The target is an HNH endonuclease.

Target sequence: MKHKRIMSKKTINEIRSTRCEICGQRTNIEPHHINTRGSGGGDIRENLIQLCTQCHINTHSGQYPTKDDCLNKVAEREGITYDEVYAINRRAMGYEV

Starting minibinder: SLEAAEVELADLEDMAEDFENYMPNAQREMAALEAQGPSAETRAIYALLQRQYRLLQYHLARARRRTRRARRRVRRLRREERRRNQ

Modelled complex:
Amino acid sequence: MKHKRIMSKKTINEIRSTRCEICGQRTNIEPHHINTRGSGGGDIRENLIQLCTQCHINTHSGQYPTKDDCLNKVAEREGITYDEVYAINRRAMGYEV
Amino acid sequence: SLEAAEVELADLEDMAEDFENYMPNAQREMAALEAQGPSAETRAIYALLQRQYRLLQYHLARARRRTRRARRRVRRLRREERRRNQ
Repeated sequence: MKHKRIMSKKTINEIRSTRCEICGQRTNIEPHHINTRGSGGGDIRENLIQLCTQCHINTHSGQYPTKDDCLNKVAEREGITYDEVYAINRRAMGYEV
Repeated sequence: SLEAAEVELADLEDMAEDFENYMPNAQREMAALEAQGPSAETRAIYALLQRQYRLLQYHLARARRRTRRARRRVRRLRREERRRNQ
């Protein structure tokens, strides 16, 4: 059976912020899945970052914030290391850590 | 390779879905400001949301075109792989 991504409306609602976690912008803030849903990225705190419209456009265009920039910000927010965030996401996607 | 093309397609579909989610949220925020009535503060925020909405329209249209091309590429590569396995 194919590994299903973790889905959680509760987590998405809990992580919501009034500010972009990268630039501080306060308008039109939505969750961004750092590991994409199509790649199996889950609705877990370690895979979600709140971005304004511009930062979201930029990250998809290969500009700042990069995937690594987003993971580092998430690590800072969660009080854990980048390596821990990476490993948590890999486990959530069904990979061996 | 087919695997690389499938990853690209999945990423493009995810990007398009994200932009699609931002647009109704921007519309809801604009509607809320309209209900408050005009002030210098609400007009500035409204103008920002309008700019964001226009950016989203442009990037969503671009993402949809890229997704269509990526889907065609994946279909072609799948047919080619099936031929090789005959």

Nothing here rests on measurement: every structure and every effect on binding is a computed prediction.

## Mutant 1

The binder takes D to P at position 11, D to S at 18 and L to D at 49. D11 hydrogen-bonds to target T36, D18 forms a salt bridge with target R37 and hydrogen bonds with target H56 and H60, and L49 grazes target T27 and N28.

Predicted affinity turns out lower than for the starting design, which remains the baseline. S18 keeps only the bond to H56, and P11 and D49 make no lasting contact. Serine may be too short to replace aspartate, but any of the mutations could be responsible.

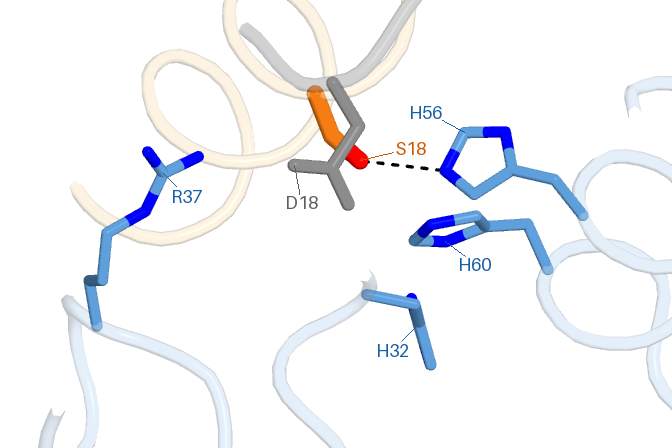
D to S at position 18, old side chain gray and new orange, with target H32, R37, H56 and H60 in blue. Dashes in these pictures mark polar contacts in a single prediction; the text goes by what most predictions agree on, which may be fewer bonds.

## Mutant 2

The mutation is F to Y at position 19, whose ring rests against target I57 and H60.

With this change, predicted affinity is preserved, and the baseline stays. Tyrosine touches the same residues, so its hydroxyl seems to add little.

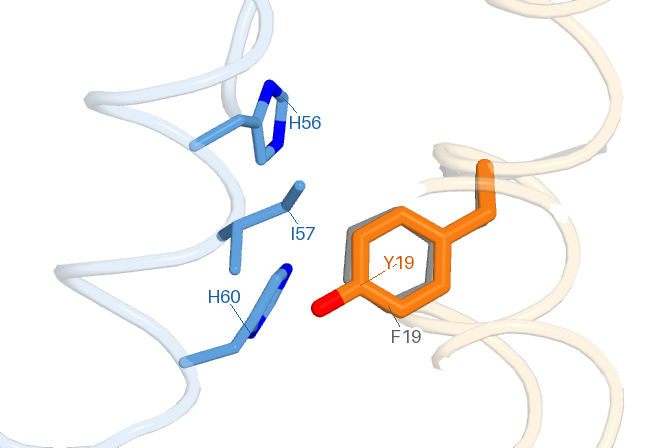
F to Y at position 19, with target H56, I57 and H60.

## Mutant 3

Next is H to R at position 59, where the histidine lies against target I57.

The computed call is weaker binding. Arginine keeps that contact and adds a hydrogen bond to target S61, so the contacts do not explain the decline.

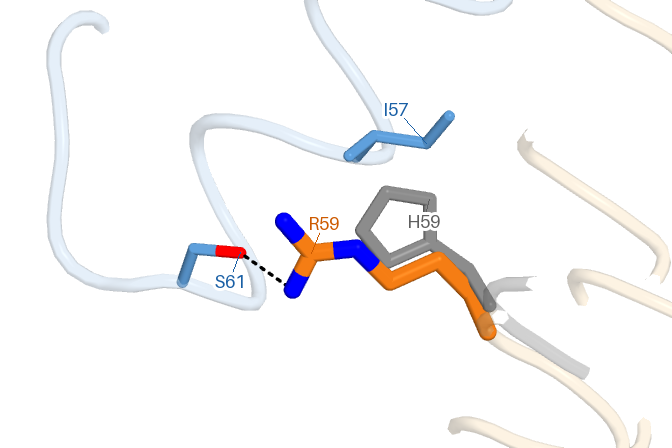
H to R at position 59, with target I57 and S61.

## Mutant 4

This mutant combines A to G at position 10, Y to E at 22 and A to E at 26. A10 touches target G38, and the A26 backbone bonds to target N28. Y22 sits among target N28, E30, C52, T53 and H56, with hydrogen bonds that include the target backbone at E30 and L51.

If these mutations are made, the binder is expected to bind worse. E22 retains only E30 and H56, G10 hardly reaches the target, and E26 bonds to N28. A charge replacing the ring may be costly, and glycine may loosen the helix.

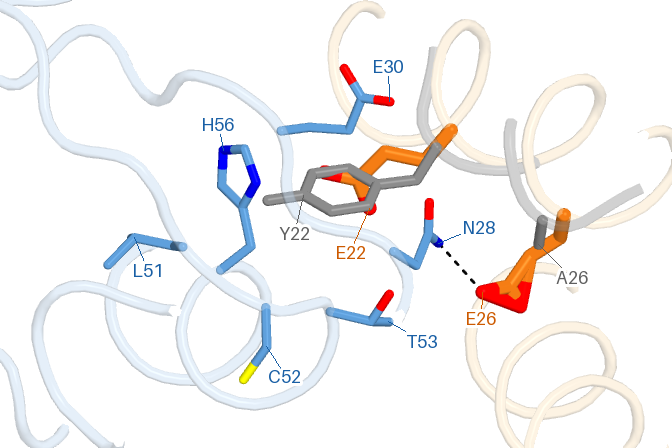
Y to E at position 22 and A to E at 26, with target N28, E30, L51, C52, T53 and H56.

## Mutant 5

The mutations are M to E at position 15, F to Y at 19 and I to T at 45. M15 touches target H60, F19 touches target I57 and H60, and I45 brushes target T27.

Relative to the baseline, this mutant is predicted to bind better, and it becomes the new baseline. Its contacts are unchanged and offer no explanation. Y19 alone is neutral, which points to E15, T45 or the combination.

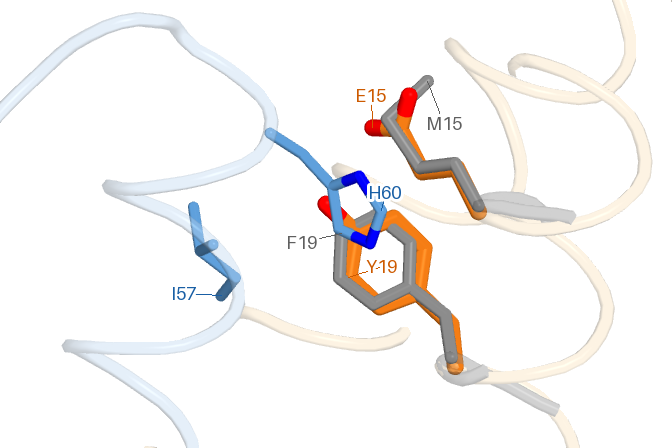
F to Y at position 19 and M to E at 15, with target I57 and H60.

## Mutant 6

Here the binder takes D to T at position 11, D to Y at 14 and Y to T at 22. D11 bonds to target T36 and S39, D14 pairs with target R37, and Y22 lies between target E30, T53 and H56.

The binder bearing these mutations is modelled to hold about as well as the baseline, and is not kept. T11 loses its bonds, T22 covers less surface, and binder positions 14 and 18 lose their salt bridges to R37. Y14 spreads over target H32, H33, T36 and H60, which may compensate.

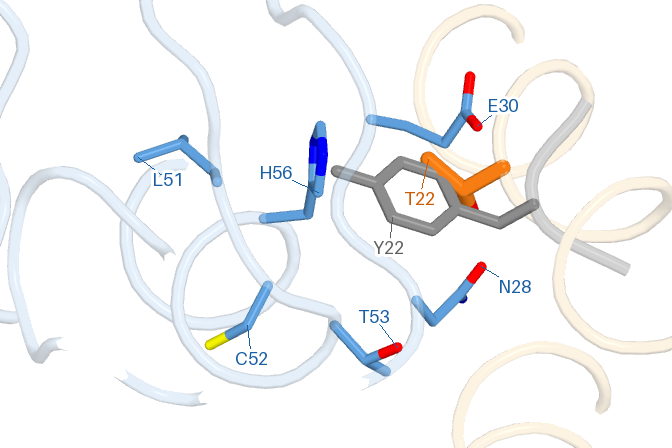
Y to T at position 22, with target N28, E30, L51, C52, T53 and H56.

## Mutant 7

The mutation is E to T at position 29, where glutamate hydrogen-bonds to the backbone of target N28.

Computed affinity turns out lower. T29 makes no stable contact, binder L48 and Q52 release target T27, and binder N25 stops resting on target E30. Threonine is probably too short to secure this target loop.

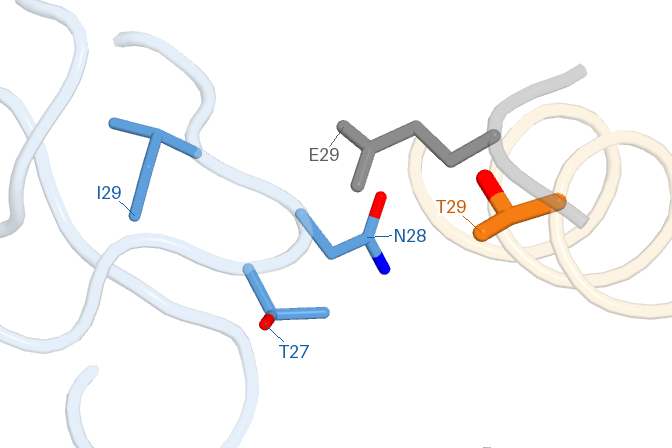
E to T at position 29, with target T27, N28 and I29.

## Mutant 8

E to R at position 29 replaces the same partner of target N28 with a long, positive side chain.

With arginine here, predicted affinity slips. It only skims target R26, T27 and N28, and nearby hydrogen bonds disappear. Length alone seems insufficient: the target backbone probably needs an acceptor, which arginine's side chain lacks.

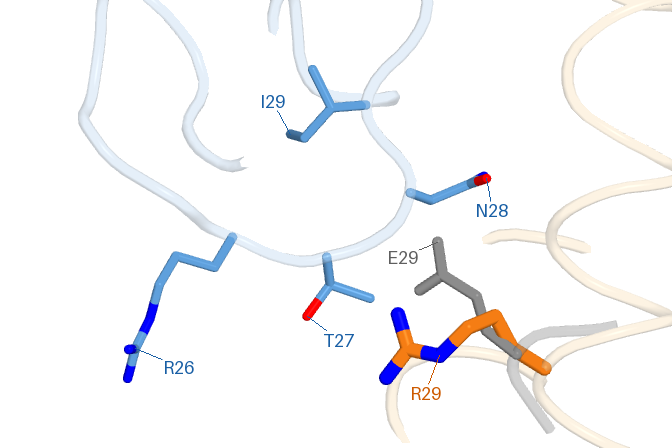
E to R at position 29, with target R26, T27, N28 and I29.

## Mutant 9

This mutant has E to D at position 17, Y to F at 22 and L to F at 56. E17 pairs with target R37, Y22 bonds to the target backbone at E30 and L51, and L56 touches target T53.

The predicted call is worse binding. D17 loses the salt bridge, F22 touches only target E30 and H56, and F56 stays on T53. The lost polar contacts may matter, though no mutation is isolated.

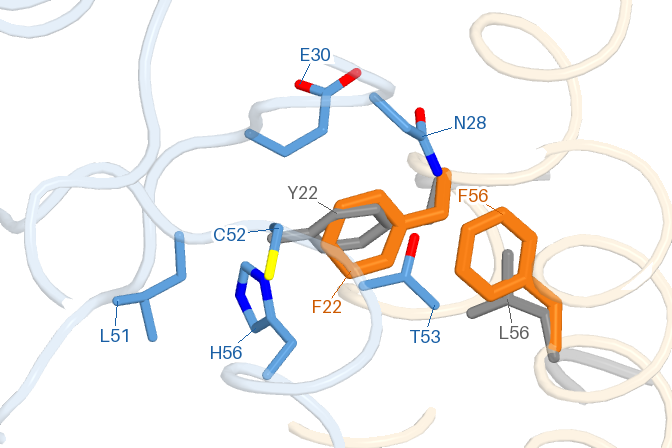
Y to F at position 22 and L to F at 56, with target N28, E30, L51, C52, T53 and H56.

## Mutant 10

Now E to R at position 17 joins Y to F at 22 and L to E at 49. In the baseline, E17 pairs with target R37, Y22 bonds to the target backbone, and L49 rests on target T27.

With these changes, the binder is expected to bind less well. R17 puts a positive charge beside R37, F22 packs broadly without hydrogen bonds, and E49 scarcely makes contact. Charge repulsion is one plausible contributor.

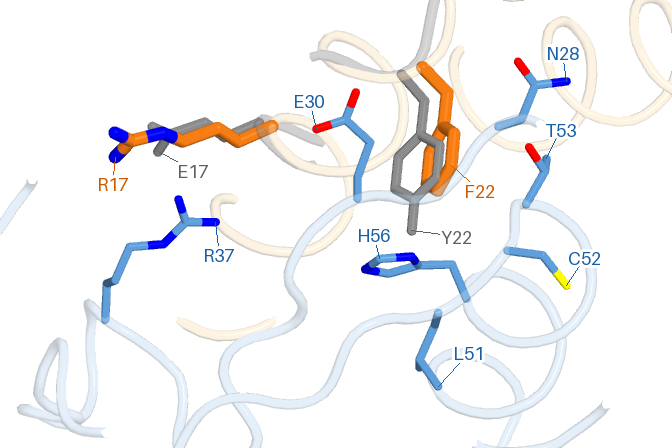
Y to F at position 22 and E to R at 17, with target N28, E30, R37, L51, C52, T53 and H56.

## Mutant 11

D to P at position 11 now comes alone. The aspartate hydrogen-bonds to target T36 and S39.

Relative to the baseline, predicted binding is about the same, and D11 stays. Proline merely grazes T36, while binder D14 gains a bond to the backbone of target G38. The D11 bonds look dispensable, suggesting that mutant 1 suffers mainly at position 18 or 49.

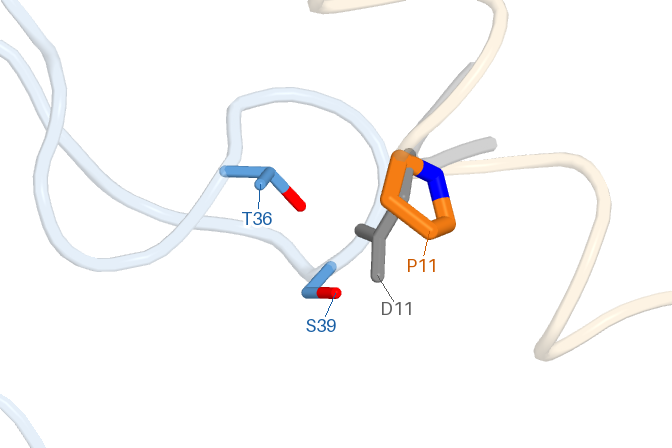
D to P at position 11, with target T36 and S39.

## Mutant 12

The mutation is E to M at position 17, where glutamate lies along target R37 and forms a salt bridge with it.

The binder bearing methionine is predicted to stick about as well as the baseline, which is retained. M17 still leans on R37, so packing may suffice without the charge.

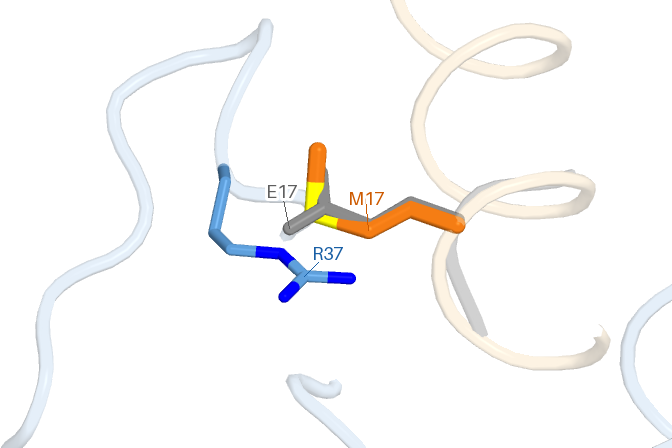
E to M at position 17, with target R37.

## Mutant 13

Next is P to A at position 24, a site in the binder's first helix with no persistent target contact.

Predicted affinity turns out higher, and A24 joins the baseline. Alanine makes no lasting contact either, but other contacts shift: binder Y19 meets target H56 and binder N25 bonds to target E30, while binder D18 and Y22 lose some interactions. Removing proline probably lets the helix adopt a more regular shape.

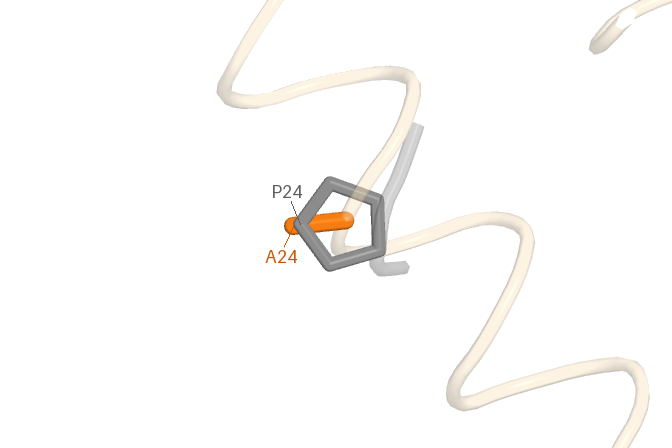
P to A at position 24, with no target residue near enough to draw.

## Mutant 14

The mutation is Y to L at position 22. Tyrosine now contacts target E30, L51, C52, T53 and H56, bonding to the backbone of the first two, while its own backbone bonds to target N28.

With leucine here, predicted affinity climbs, and this mutant becomes the baseline. L22 gives up the hydroxyl's bonds but fits against N28, E30, T53 and H56. Binder D18 gains bonds to target H32 and H60, and binder L49 meets N28, though some bonds elsewhere are lost. A compact nonpolar side chain may let the helix seat better.

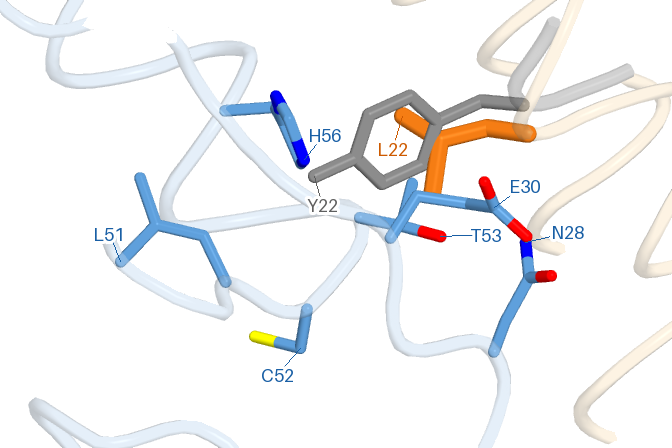
Y to L at position 22, with target N28, E30, L51, C52, T53 and H56.

## Mutant 15

E to D at position 17 shortens an acidic partner of target R37.

The computed call is no real difference, so E17 stays. Aspartate keeps both the packing and the salt bridge here, so the shorter reach appears adequate.

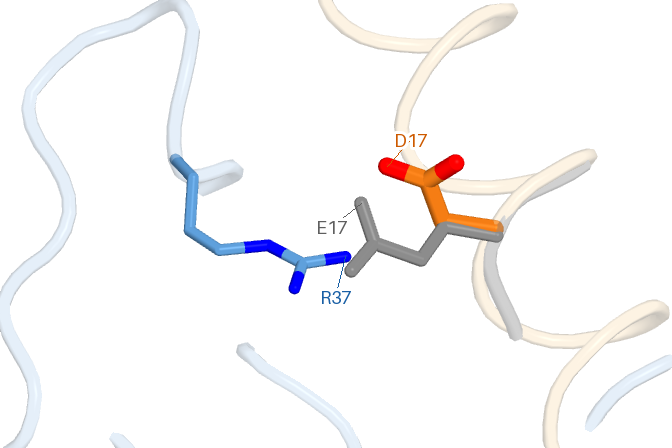
E to D at position 17, with target R37.

## Mutant 16

The binder takes D to E at position 14, E to M at 29 and L to W at 56. D14 touches target T36 and pairs with target R37, E29 bonds to the backbone of target N28, and L56 touches target T53.

If these mutations are made, the binder is expected to bind far worse. E14 keeps its salt bridge to R37, but binder E17 and D18 lose theirs. M29 touches N28 without bonding, and W56 extends to target I57. Disturbing the acidic cluster while losing the loop bond may explain the drop, though the bulky tryptophan could contribute.

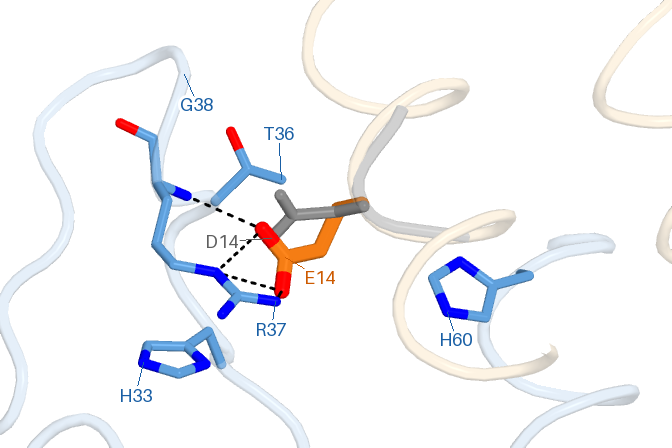
D to E at position 14, with target H33, T36, R37, G38 and H60.

## What the target favors

The best design is mutant 14, predicted to bind far better than the start. It carries M to E at position 15, F to Y at 19, Y to L at 22, P to A at 24 and I to T at 45.

Final sequence: SLEAAEVELADLEDEAEDYENLMANAQREMAALEAQGPSAETRATYALLQRQYRLLQYHLARARRRTRRARRRVRRLRREERRRNQ

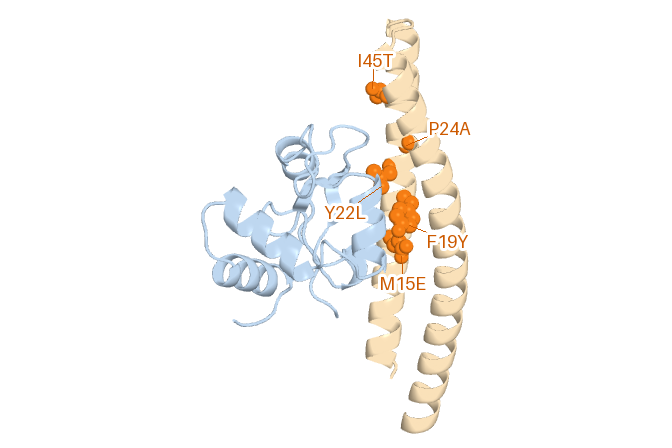
The final complex, target pale blue and binder pale orange, with mutated side chains as orange spheres.

The predictions favor an interface carried mainly by the binder's first helix, with alanine rather than proline at 24. Aspartates at 14 and 18 engage target R37, and the latter also reaches target H32, H56 and H60, although neither is mutated alone. Position 17 accepts glutamate, aspartate or methionine, and 11 is forgiving. Either phenylalanine or tyrosine at 19 covers target I57 and H60, leucine is preferred to tyrosine at 22, and glutamate at 29 holds the backbone of target N28. In the second helix, binder L56 and H59 rest on target T53 and I57.

The predictions argue against threonine or arginine at 29 and arginine at 59. Less certainly, because these appear only in combinations, they also discourage a positive charge at 17, serine at 18, and acidic residues at 22 or 49.